# Antibody Fv variants against a DUF2190 family protein

The target was a DUF2190 family protein from Rhizobiaceae.

Target sequence: MIDYGGLLLAPLYDVYGVPAILTLDDIDATTADLTAIDKTAGVAVGDNIAVGTVEPGAVIRLSELIAAGLTRESLDGATITFSGNVWRVASHHPKPVPSGEAAGEIILILELQ

Starting Fv, with heavy chain (HC) and light chain (LC) each numbered sequentially: VH: QVQLQESGPGLVKPSETLSLTCTVSGFSISDYTWHWVRQAPGKGLEWLGVIDSSGATHYNTPFTSRLTISVDTSKNQFSLKLSSVTAADTAVYYCAREEEGEFDHWGQGTLVTVSS VL: EIVLTQSPDFQSVTPKEKVTITCRASQSVRKGLHWYQQKPDQSPKLLIKHASTLVSGIPSRFSGSGSGTDFTLTINSLEAEDAATYYCQQSLLYPWTFGQGTKLEIK

This is the structural model for those sequences.
């Protein structure tokens, strides 16, 4: 069994992650600092049958949300700021690992603000 | 079928540590997030904290210094330790599975009494 | 911390009547509001998730509505077995919180 959090995710985010600020859609505009994997470069969505629709995205870890006192539901209507741009979270989905386990990552589908 | 079952001592002395285990059957503990909720006799529900399969936790503010939640994926269990208990910690303790913010499965609850 | 205030604390109701219970949040929880039923000596039972989605296996006389700060649980034609305490719960931000409960009795 692979410790995805400690052996795979932490080193991956240390190398490819960018600092990001998540801002909630609440009255206080609650913010949290986290590390995101930038997927905004317009790569094709993996399950498209051909050269399909490309969605800007990012990947974050559920554990960072929990530590910040946030939930997956907090992502509804939120924005995430990284690399000089503000992105609206249009949708969010669990990211499975190759073994089919829920590995604690969340795929964000983004829209530029 | 999915079942959660709390186990542990029903009587704990003041100043000691309350320790409970939730055994999960029917689902892998790695697929969900898991919570502890308690209810003092005749009172409402009080959320205590959450753990995910990576071991990340968040605790309700009054409990941050006394509460530890841990997970053992090999045993499909998660547990609660509450230190320095007083009579105010007498309650029914529930473990619960979270789906997307809602608790769709609850254990049957176990009463823990804090008494000399 | 997000405070949930339920109304009423207690209600005595005639069978077949419509019952409305409200939950007011101290700040917006969007749709992250869930309703539970708890009978004496039993675990809570999820009725409504995400403000308005009826959980599979729950009778259709139960419904939920609202978003943001104001939420309503409705029992459209009360049955005797609906005598219980009802709780709302928010899942937008930790710490997660419950309303204080609404006890429902049959006249």
């Amino acid at each position: 069994m692979i410790d995805y959090g400690g052996l795979l995710l932490a080193p991956l985010y240390d190398v490819y992650g960018v600092p990001a600020i998540l801002t909630l859609d609440d009255i206080d505009a609650t913010t949290a600092d986290l590390t995101a994997i930038d997927k905004t470069a317009g790569v094709a969505v993996g399950d498209n049958i051909a050269v399909g629709t490309v969605e800007p995205g990012a990947v974050i870890r559920l554990s960072e949300l929990i530590a910040a006192g946030l939930t997956r539901e907090s992502l509804d209507g939120a924005t995430i700021t990284f690399s000089g741009n503000v992105w609206r979270v249009a949708s969010h989905h669990p990211k499975p690992v190759p073994s089919g386990e829920a590995a604690g990552e969340i795929i964000l589908i983004l829209e530029l603000q | 079928q999915v079942q959660l079952q709390e186990s542990g001592p029903g009587l704990v002395k003041p100043s000691e540590t309350l320790s409970l285990t939730c055994t999960v059957s029917g689902f892998s503990i790695s697929d969900y997030t898991w919570h502890w909720v308690r209810q003092a006799p005749g009172k409402g529900l009080e959320w205590l904290g959450v753990i995910d399969s990576s071991g990340a936790t968040h605790y309700n503010t009054p409990f941050t210094s006394r509460l530890t939640i841990s997970v053992d994926t090999s045993k499909n269990q998660f547990s609660l330790k509450l230190s320095s208990v007083t009579a105010a910690d007498t309650a029914v303790y529930y473990c619960a599975r979270e789906e997307e913010g809602e608790f769709d499965h609850w254990g049957q609850g176990t009463l823990v009494t804090v008494s000399s | 911390e997000i405070v949930l205030t339920q109304s009423p604390d207690f209600q005595s109701v005639t069978p077949k009547e419509k019952v409305t219970i409200t939950c007011r949040a101290s700040q917006s929880v969007r749709k992250g509001l869930h309703w539970y039923q708890q009978k004496p000596d039993q675990s809570p039972k999820l009725l409504i998730k995400h403000a308005s989605t009826l959980v599979s296996g729950i009778p259709s006389r139960f419904s939920g509505s609202g978003s943001g700060t104001d939420f309503t649980l409705t029992i459209n034609s009360l049955e005797a077995e609906d005598a219980a305490t009802y709780y709302c719960q928010q899942s937008l931000l930790y710490p997660w919180t419950f309303g204080q409960g609404t006890k429902l009795e049959i006249k």

Every structure and outcome here reflects a computed prediction of the interface, not a laboratory measurement.

## Trial 1: HC Thr33Val / LC Ser91Asp

Following HC Thr33Val / LC Ser91Asp, the Fv was predicted to bind more strongly, and both edits were carried forward. In CDR-H1, threonine had grazed target Leu62, and valine also reached target Ile66, plausibly suiting these nonpolar neighbors. In CDR-L3, Asp91 lost serine's hydrogen bonds to target Thr71 and Glu73 and brought a like charge near Glu73. Valine looked the better chemical fit, but neither edit was isolated.

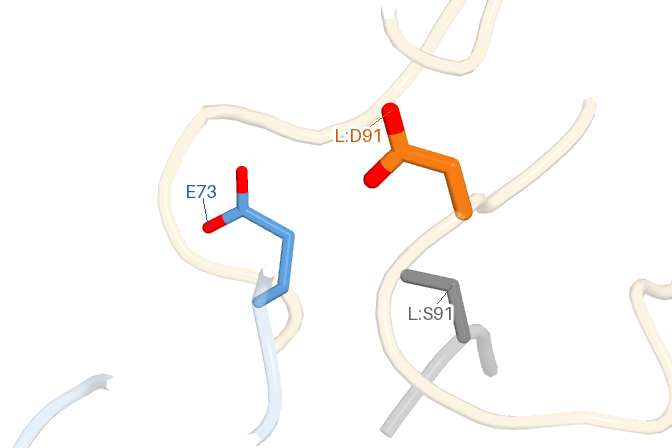
LC Ser91Asp beside target Glu73, with the old side chain gray, the new one orange and the target blue. Each close-up shows one of several predicted models, with close polar atoms joined by dashes; only those that persist from model to model count as bonds in the text.

## Trial 2: LC Leu92Ile

Under LC Leu92Ile, predicted affinity went up, making this the best design so far. Both side chains packed against target Glu73, and the backbone kept its hydrogen bond to target Thr71. LC Arg30 gained a bond to the target Glu73 backbone, while LC Trp96 eased off target Thr71. These small shifts did not clearly explain the gain.

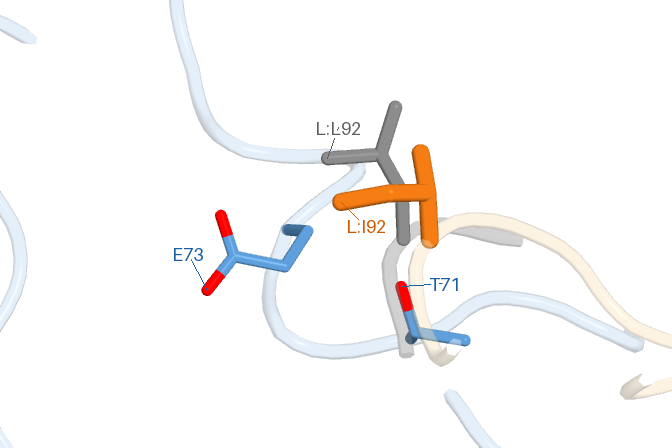
LC Leu92Ile with target Thr71 and Glu73.

## Trial 3: LC Asp91Gly

Taken on its own, LC Asp91Gly appeared to disfavor modelled binding and was set aside. Both residues only brushed target Thr71 and Glu73. Although new contacts formed elsewhere, LC Arg30 lost its salt bridges to target Glu73 and Asp76, which may have outweighed any benefit of removing an acid near an acidic surface.

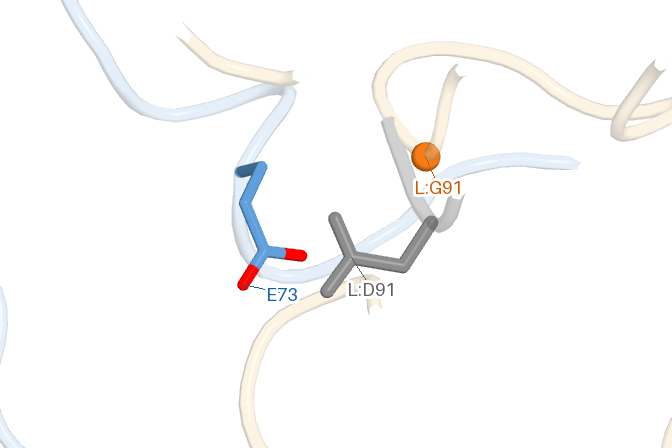
LC Asp91Gly near target Glu73.

## Trial 4: HC Ser54Asn/Ala56Arg/Thr57Tyr

Following HC Ser54Asn/Ala56Arg/Thr57Tyr, the Fv was predicted to bind far more weakly, and the edits were dropped. In CDR-H2, Ala56 had rested against Ser63 and Ile66 on a target helix, while Ser54 and Thr57 had skimmed it. The variant could not be placed reliably. Three larger side chains may have crowded the helix.

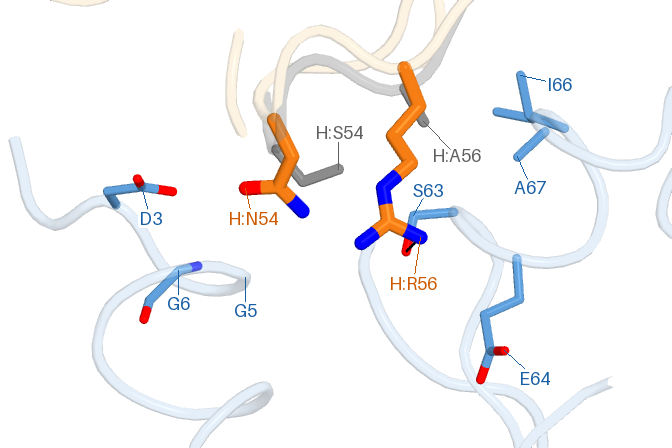
HC Ser54Asn/Ala56Arg with target residues including Ser63, Glu64, Ile66 and Ala67.

## Trial 5: LC Arg30Leu

Under LC Arg30Leu, computed affinity fell sharply, so arginine stayed. From CDR-L1, it had formed salt bridges to target Glu73 and Asp76 and a hydrogen bond to the Glu73 backbone. Leucine kept only the packing against Asp76. This acidic patch probably needed the charge and hydrogen-bond donors that a hydrocarbon side chain lacks.

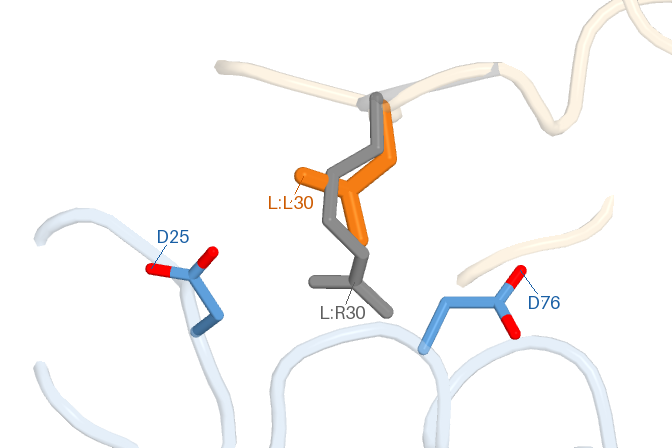
LC Arg30Leu with target Asp25 and Asp76, the old binder laid onto the new pose.

## Trial 6: LC Trp96Phe

By itself, LC Trp96Phe appeared roughly neutral for predicted binding and was not adopted. In CDR-L3, phenylalanine packed against target Thr71, which tryptophan had only grazed. Among other shifts, LC Arg30 traded its bonds to target Glu73 for a salt bridge to target Asp25. Gains and losses may have cancelled.

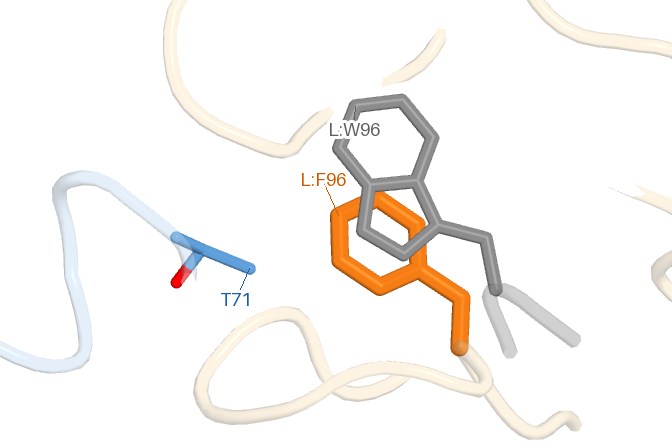
LC Trp96Phe beside target Thr71.

## Trial 7: HC Ala56Leu / LC Arg30Lys/Ile92His

Following HC Ala56Leu / LC Arg30Lys/Ile92His, the Fv was expected to bind much more weakly, and none was kept. HC Ala56 had packed on target Ser63 and Ile66, while LC Arg30 and Ile92 had both engaged target Glu73. No dependable arrangement emerged, so the cause was unclear, though retaining a positive charge at LC 30 did not protect this combination.

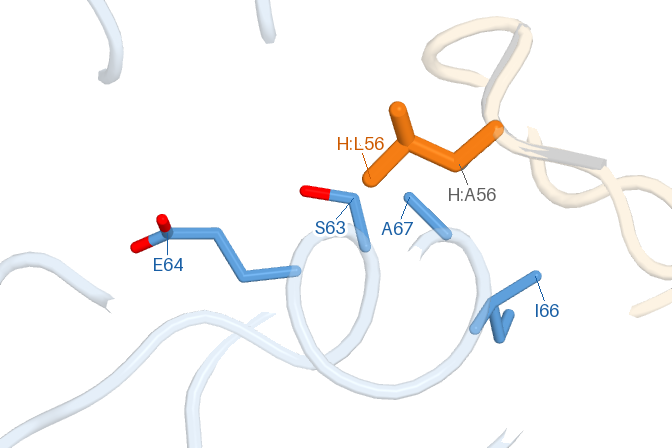
HC Ala56Leu laid onto the earlier design's pose, with target Ser63, Glu64, Ile66 and Ala67.

## Trial 8: HC Asp52Leu/His58Glu / LC Arg30Leu

Under HC Asp52Leu/His58Glu / LC Arg30Leu, predicted affinity dropped steeply, and the set was discarded. In CDR-H2, Asp52 had lain against target Ser63 and Ile66, and His58 against target Gly69. The new contacts were too uncertain to read. LC Arg30Leu had been costly alone, so the HC edits could not be judged.

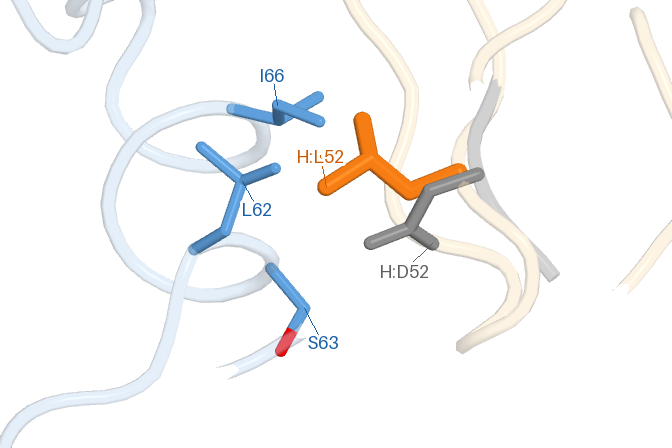
HC Asp52Leu laid onto the earlier design's pose, with target Leu62, Ser63 and Ile66.

## Trial 9: HC Val33Trp

Taken alone, HC Val33Trp appeared to disfavor modelled binding strongly, and valine remained. Valine had lightly touched target Leu62 and Ile66, whereas the tryptophan variant had no well-defined placement. Both residues are hydrophobic, so the likely problem was too little room for the indole ring.

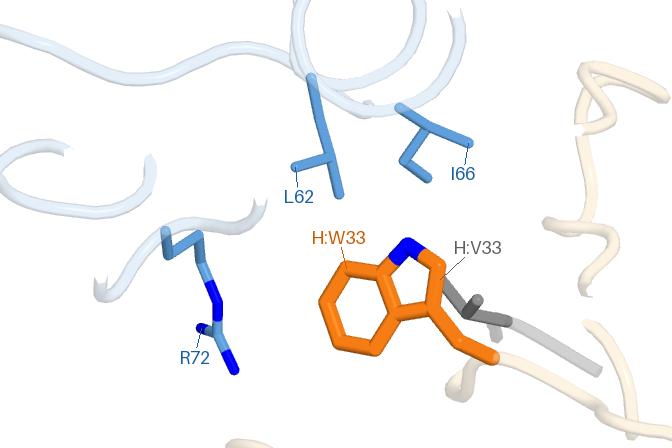
HC Val33Trp with target Leu62, Ile66 and Arg72.

## Trial 10: HC Asp31Glu / LC Arg30Leu/Leu93Ile

Following HC Asp31Glu / LC Arg30Leu/Leu93Ile, predicted binding was far weaker, and the edits were left behind. HC Asp31 had skimmed the target from Gly100 to Ala103, and LC Leu93 had brushed target Thr71. The variant's position was unresolved. Losing LC Arg30 could have sufficed, masking any effect of the two conservative edits.

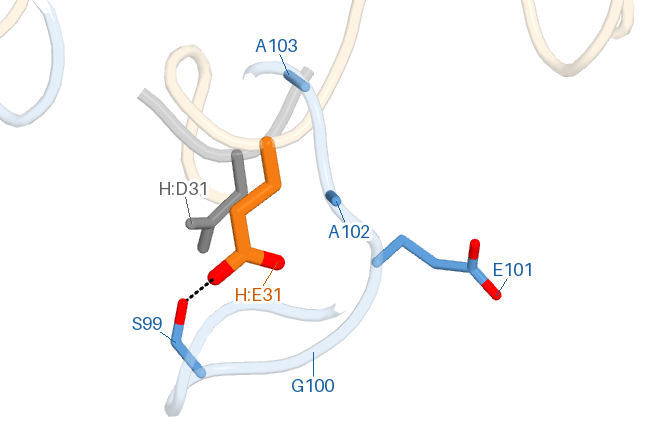
HC Asp31Glu with the target stretch from Ser99 to Ala103.

## Trial 11: LC Asp91Gly/Ile92Leu/Trp96Phe

Under LC Asp91Gly/Ile92Leu/Trp96Phe, computed affinity rose, and this became the best design so far. Gly91 removed an acid near target Glu73. The restored Leu92 kept the backbone bond to target Thr71 and packed on target Ser74 as well as Glu73, while Phe96 closed onto Thr71.

The Fv also shifted. HC His58 gained a hydrogen bond to the target Ile66 backbone, and HC Glu100 a salt bridge to target Arg72, although Glu100 neared the like charge of target Glu73 and LC Arg30 lost its salt bridge there. Separately, glycine had ranked lower, leucine below isoleucine and phenylalanine about level, so the gain probably depended on their reshaping CDR-L3 together.

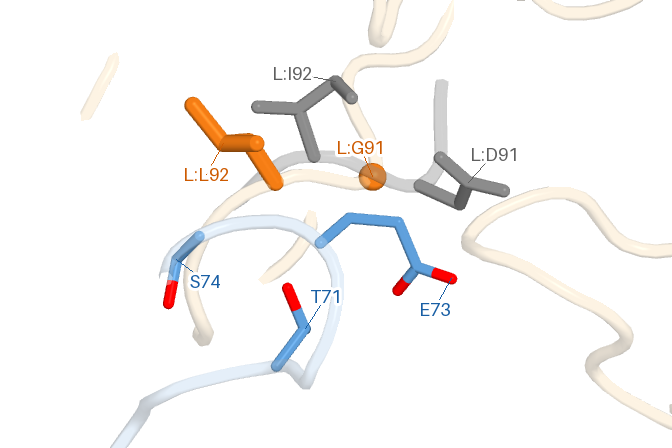
LC Asp91Gly/Ile92Leu with target Thr71, Glu73 and Ser74.

## Trial 12: HC Val50Tyr/His58Tyr

Taken together, HC Val50Tyr/His58Tyr appeared to disfavor predicted binding heavily and were not retained. In CDR-H2, Val50 had just reached target Ile66, while His58 had bonded to its backbone and packed against it and target Gly69. No trustworthy complex resulted. The tyrosines may have crowded this spot or broken the histidine's hydrogen bond.

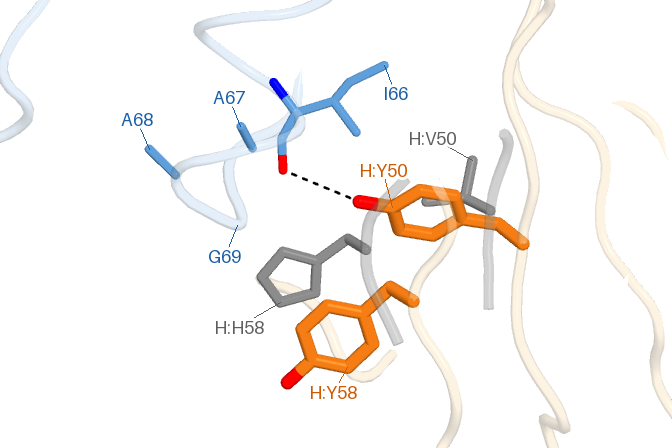
HC Val50Tyr/His58Tyr with target Ile66, Ala67, Ala68 and Gly69.

## Trial 13: HC Asp52Ala/Gly101Tyr

Following HC Asp52Ala/Gly101Tyr, the Fv was predicted to bind more weakly, and neither edit was kept. Ala52 largely lost aspartate's packing on target Ile66. In CDR-H3, where glycine had hardly met target Glu73, Tyr101 packed on target Thr71, Arg72 and Glu73 and bonded to the Arg72 backbone. However, HC Glu100 and LC Arg30 each lost a contact with target Glu73, so the added contacts may have come at the expense of better ones.

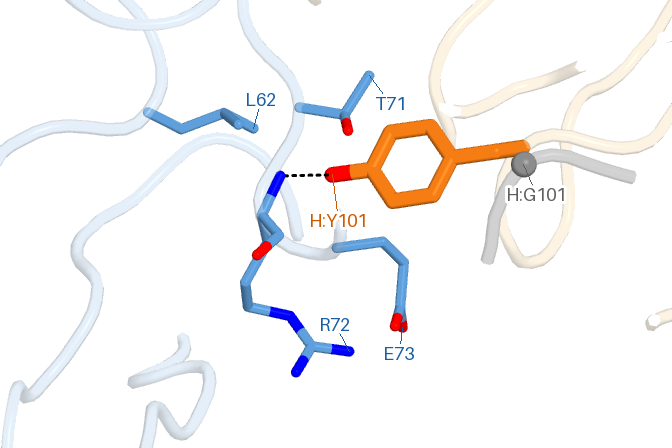
HC Gly101Tyr with target Leu62, Thr71, Arg72 and Glu73.

## Trial 14: HC Ser28Thr/Val50Glu

Under HC Ser28Thr/Val50Glu, modelled affinity went far down, and the pair was dropped. Ser28 in CDR-H1 had made no consistent contact, and Val50 had sat at the edge of target Ile66. The variant's binding geometry was uncertain. Placing a charge beside that nonpolar residue was the likelier cause, though it was not tested alone.

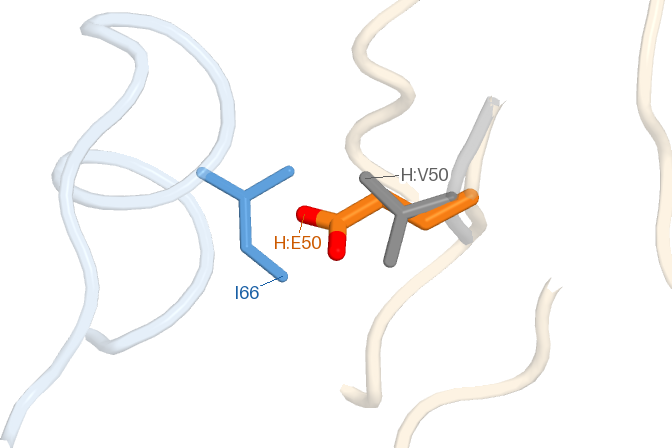
HC Val50Glu laid onto the earlier design's pose, with target Ile66.

## Trial 15: HC Asp31Arg / LC Leu92Asn

As a pair, HC Asp31Arg / LC Leu92Asn appeared to disfavor computed binding and were set aside. HC Arg31, like aspartate, only skimmed the target around Ala102. LC Asn92 made backbone hydrogen bonds to target Thr71 and Ser74 but lost leucine's packing on target Glu73 and Ser74. That loss, or the accompanying rearrangement of LC Arg30's contacts, may have been responsible.

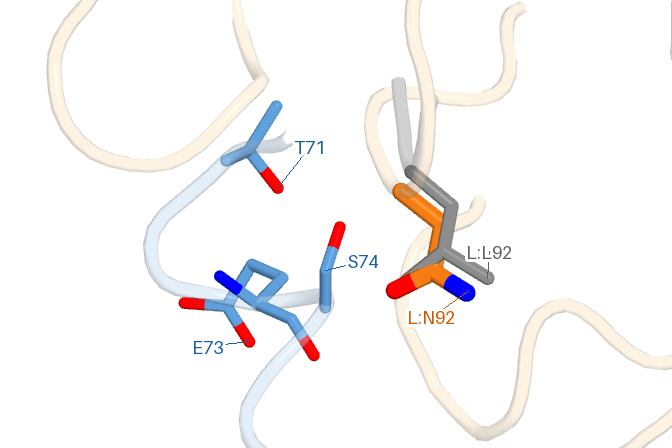
LC Leu92Asn with target Thr71, Glu73 and Ser74.

## Trial 16: HC Asp31His

Following HC Asp31His, the Fv was predicted to bind about as strongly as before, and aspartate stayed. Aspartate had grazed target Glu101 and Ala102, whereas histidine hydrogen-bonded to and packed on Glu101. Such a peripheral bond may have been worth little more than the bonds to water it replaced.

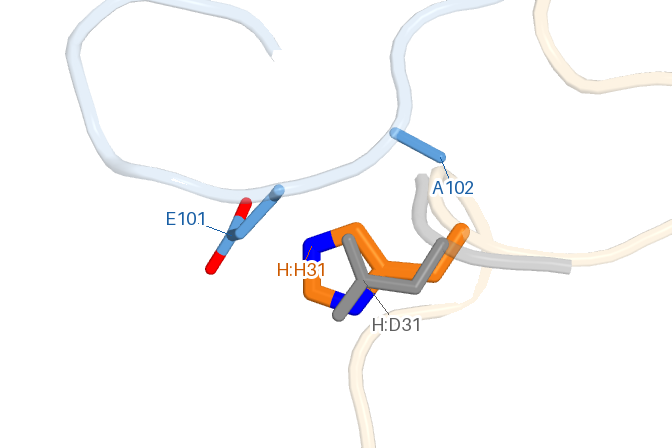
HC Asp31His with target Glu101 and Ala102.

## Trial 17: HC Asp52Glu/Glu100Arg / LC Phe96Pro

Under HC Asp52Glu/Glu100Arg / LC Phe96Pro, expected affinity went down, and none was carried forward. HC Glu52 extended its packing from target Ile66 to Leu62 and Ser63. HC Arg100 formed a salt bridge to target Asp76 but replaced the one to target Arg72 with a like-charge contact. LC Pro96 lost the ring's packing on target Thr71. Either loss could have contributed.

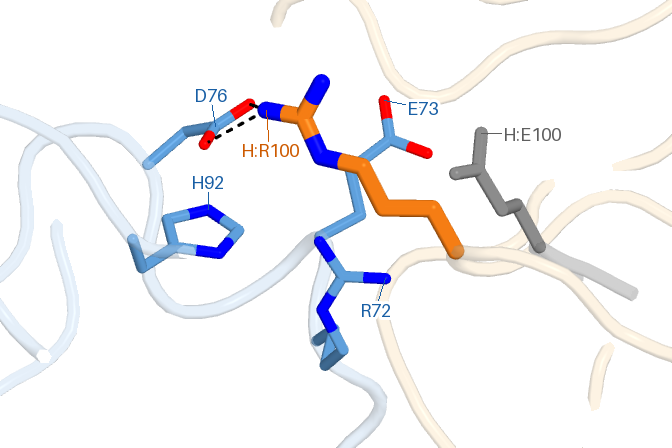
HC Glu100Arg with target Arg72, Glu73, Asp76 and His92.

## Trial 18: HC Thr57Ser

On its own, HC Thr57Ser appeared about neutral for predicted binding, and threonine was retained. Both residues only brushed target Ile66 and Ala67, suggesting that this CDR-H2 methyl group mattered little. LC Arg30 lost its bond to the target Glu73 backbone without evident cost.

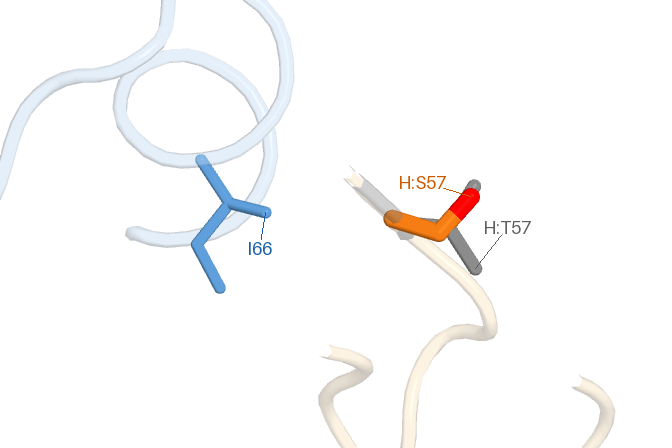
HC Thr57Ser near target Ile66.

## The resulting design

The best design overall came from trial 11 and was predicted to bind far more strongly than the start. It differed from the start by HC Thr33Val / LC Ser91Gly/Trp96Phe, and its interface was modelled with confidence.

Final sequence: VH: QVQLQESGPGLVKPSETLSLTCTVSGFSISDYVWHWVRQAPGKGLEWLGVIDSSGATHYNTPFTSRLTISVDTSKNQFSLKLSSVTAADTAVYYCAREEEGEFDHWGQGTLVTVSS VL: EIVLTQSPDFQSVTPKEKVTITCRASQSVRKGLHWYQQKPDQSPKLLIKHASTLVSGIPSRFSGSGSGTDFTLTINSLEAEDAATYYCQQGLLYPFTFGQGTKLEIK

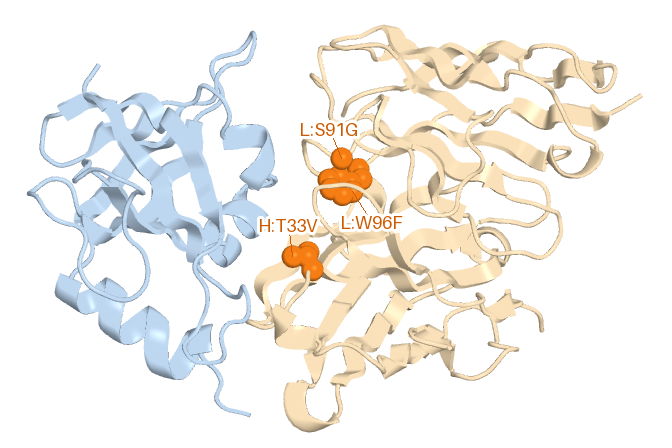
The whole final complex, with the target pale blue, the binder pale orange and side chains that differ from the start as orange spheres.

## What the predictions favored

At the target's acidic patch of Asp25, Glu73 and Asp76, the predictions favored arginine at LC 30. It offered salt bridges or, in the final design, hydrogen bonds to the target backbone. Nearby, the acidic HC Glu100 paired with target Arg72, though its contribution was never isolated.

Along target Gly69 to Ser74, they favored LC Gly91, Leu92 and Phe96 as a set, combining no side chain at 91, an aliphatic one at 92 and an aromatic ring at 96. LC Tyr94, never edited, packed across target Ile66, Gly69, Leu70 and Thr71.

Around target Ile66, they favored modestly sized residues: nonpolar HC Val33, Val50 and Ala56, alongside the packing of HC Asp52 and the hydrogen bond of HC His58.

The clearest things to avoid were leucine in place of LC Arg30 and tryptophan's bulk at HC 33. Combined edits also argued, less directly, against large residues at HC 50 and 56, an acid at HC 50 and charge reversal at HC 100. Extra contacts alone did not ensure stronger predicted binding.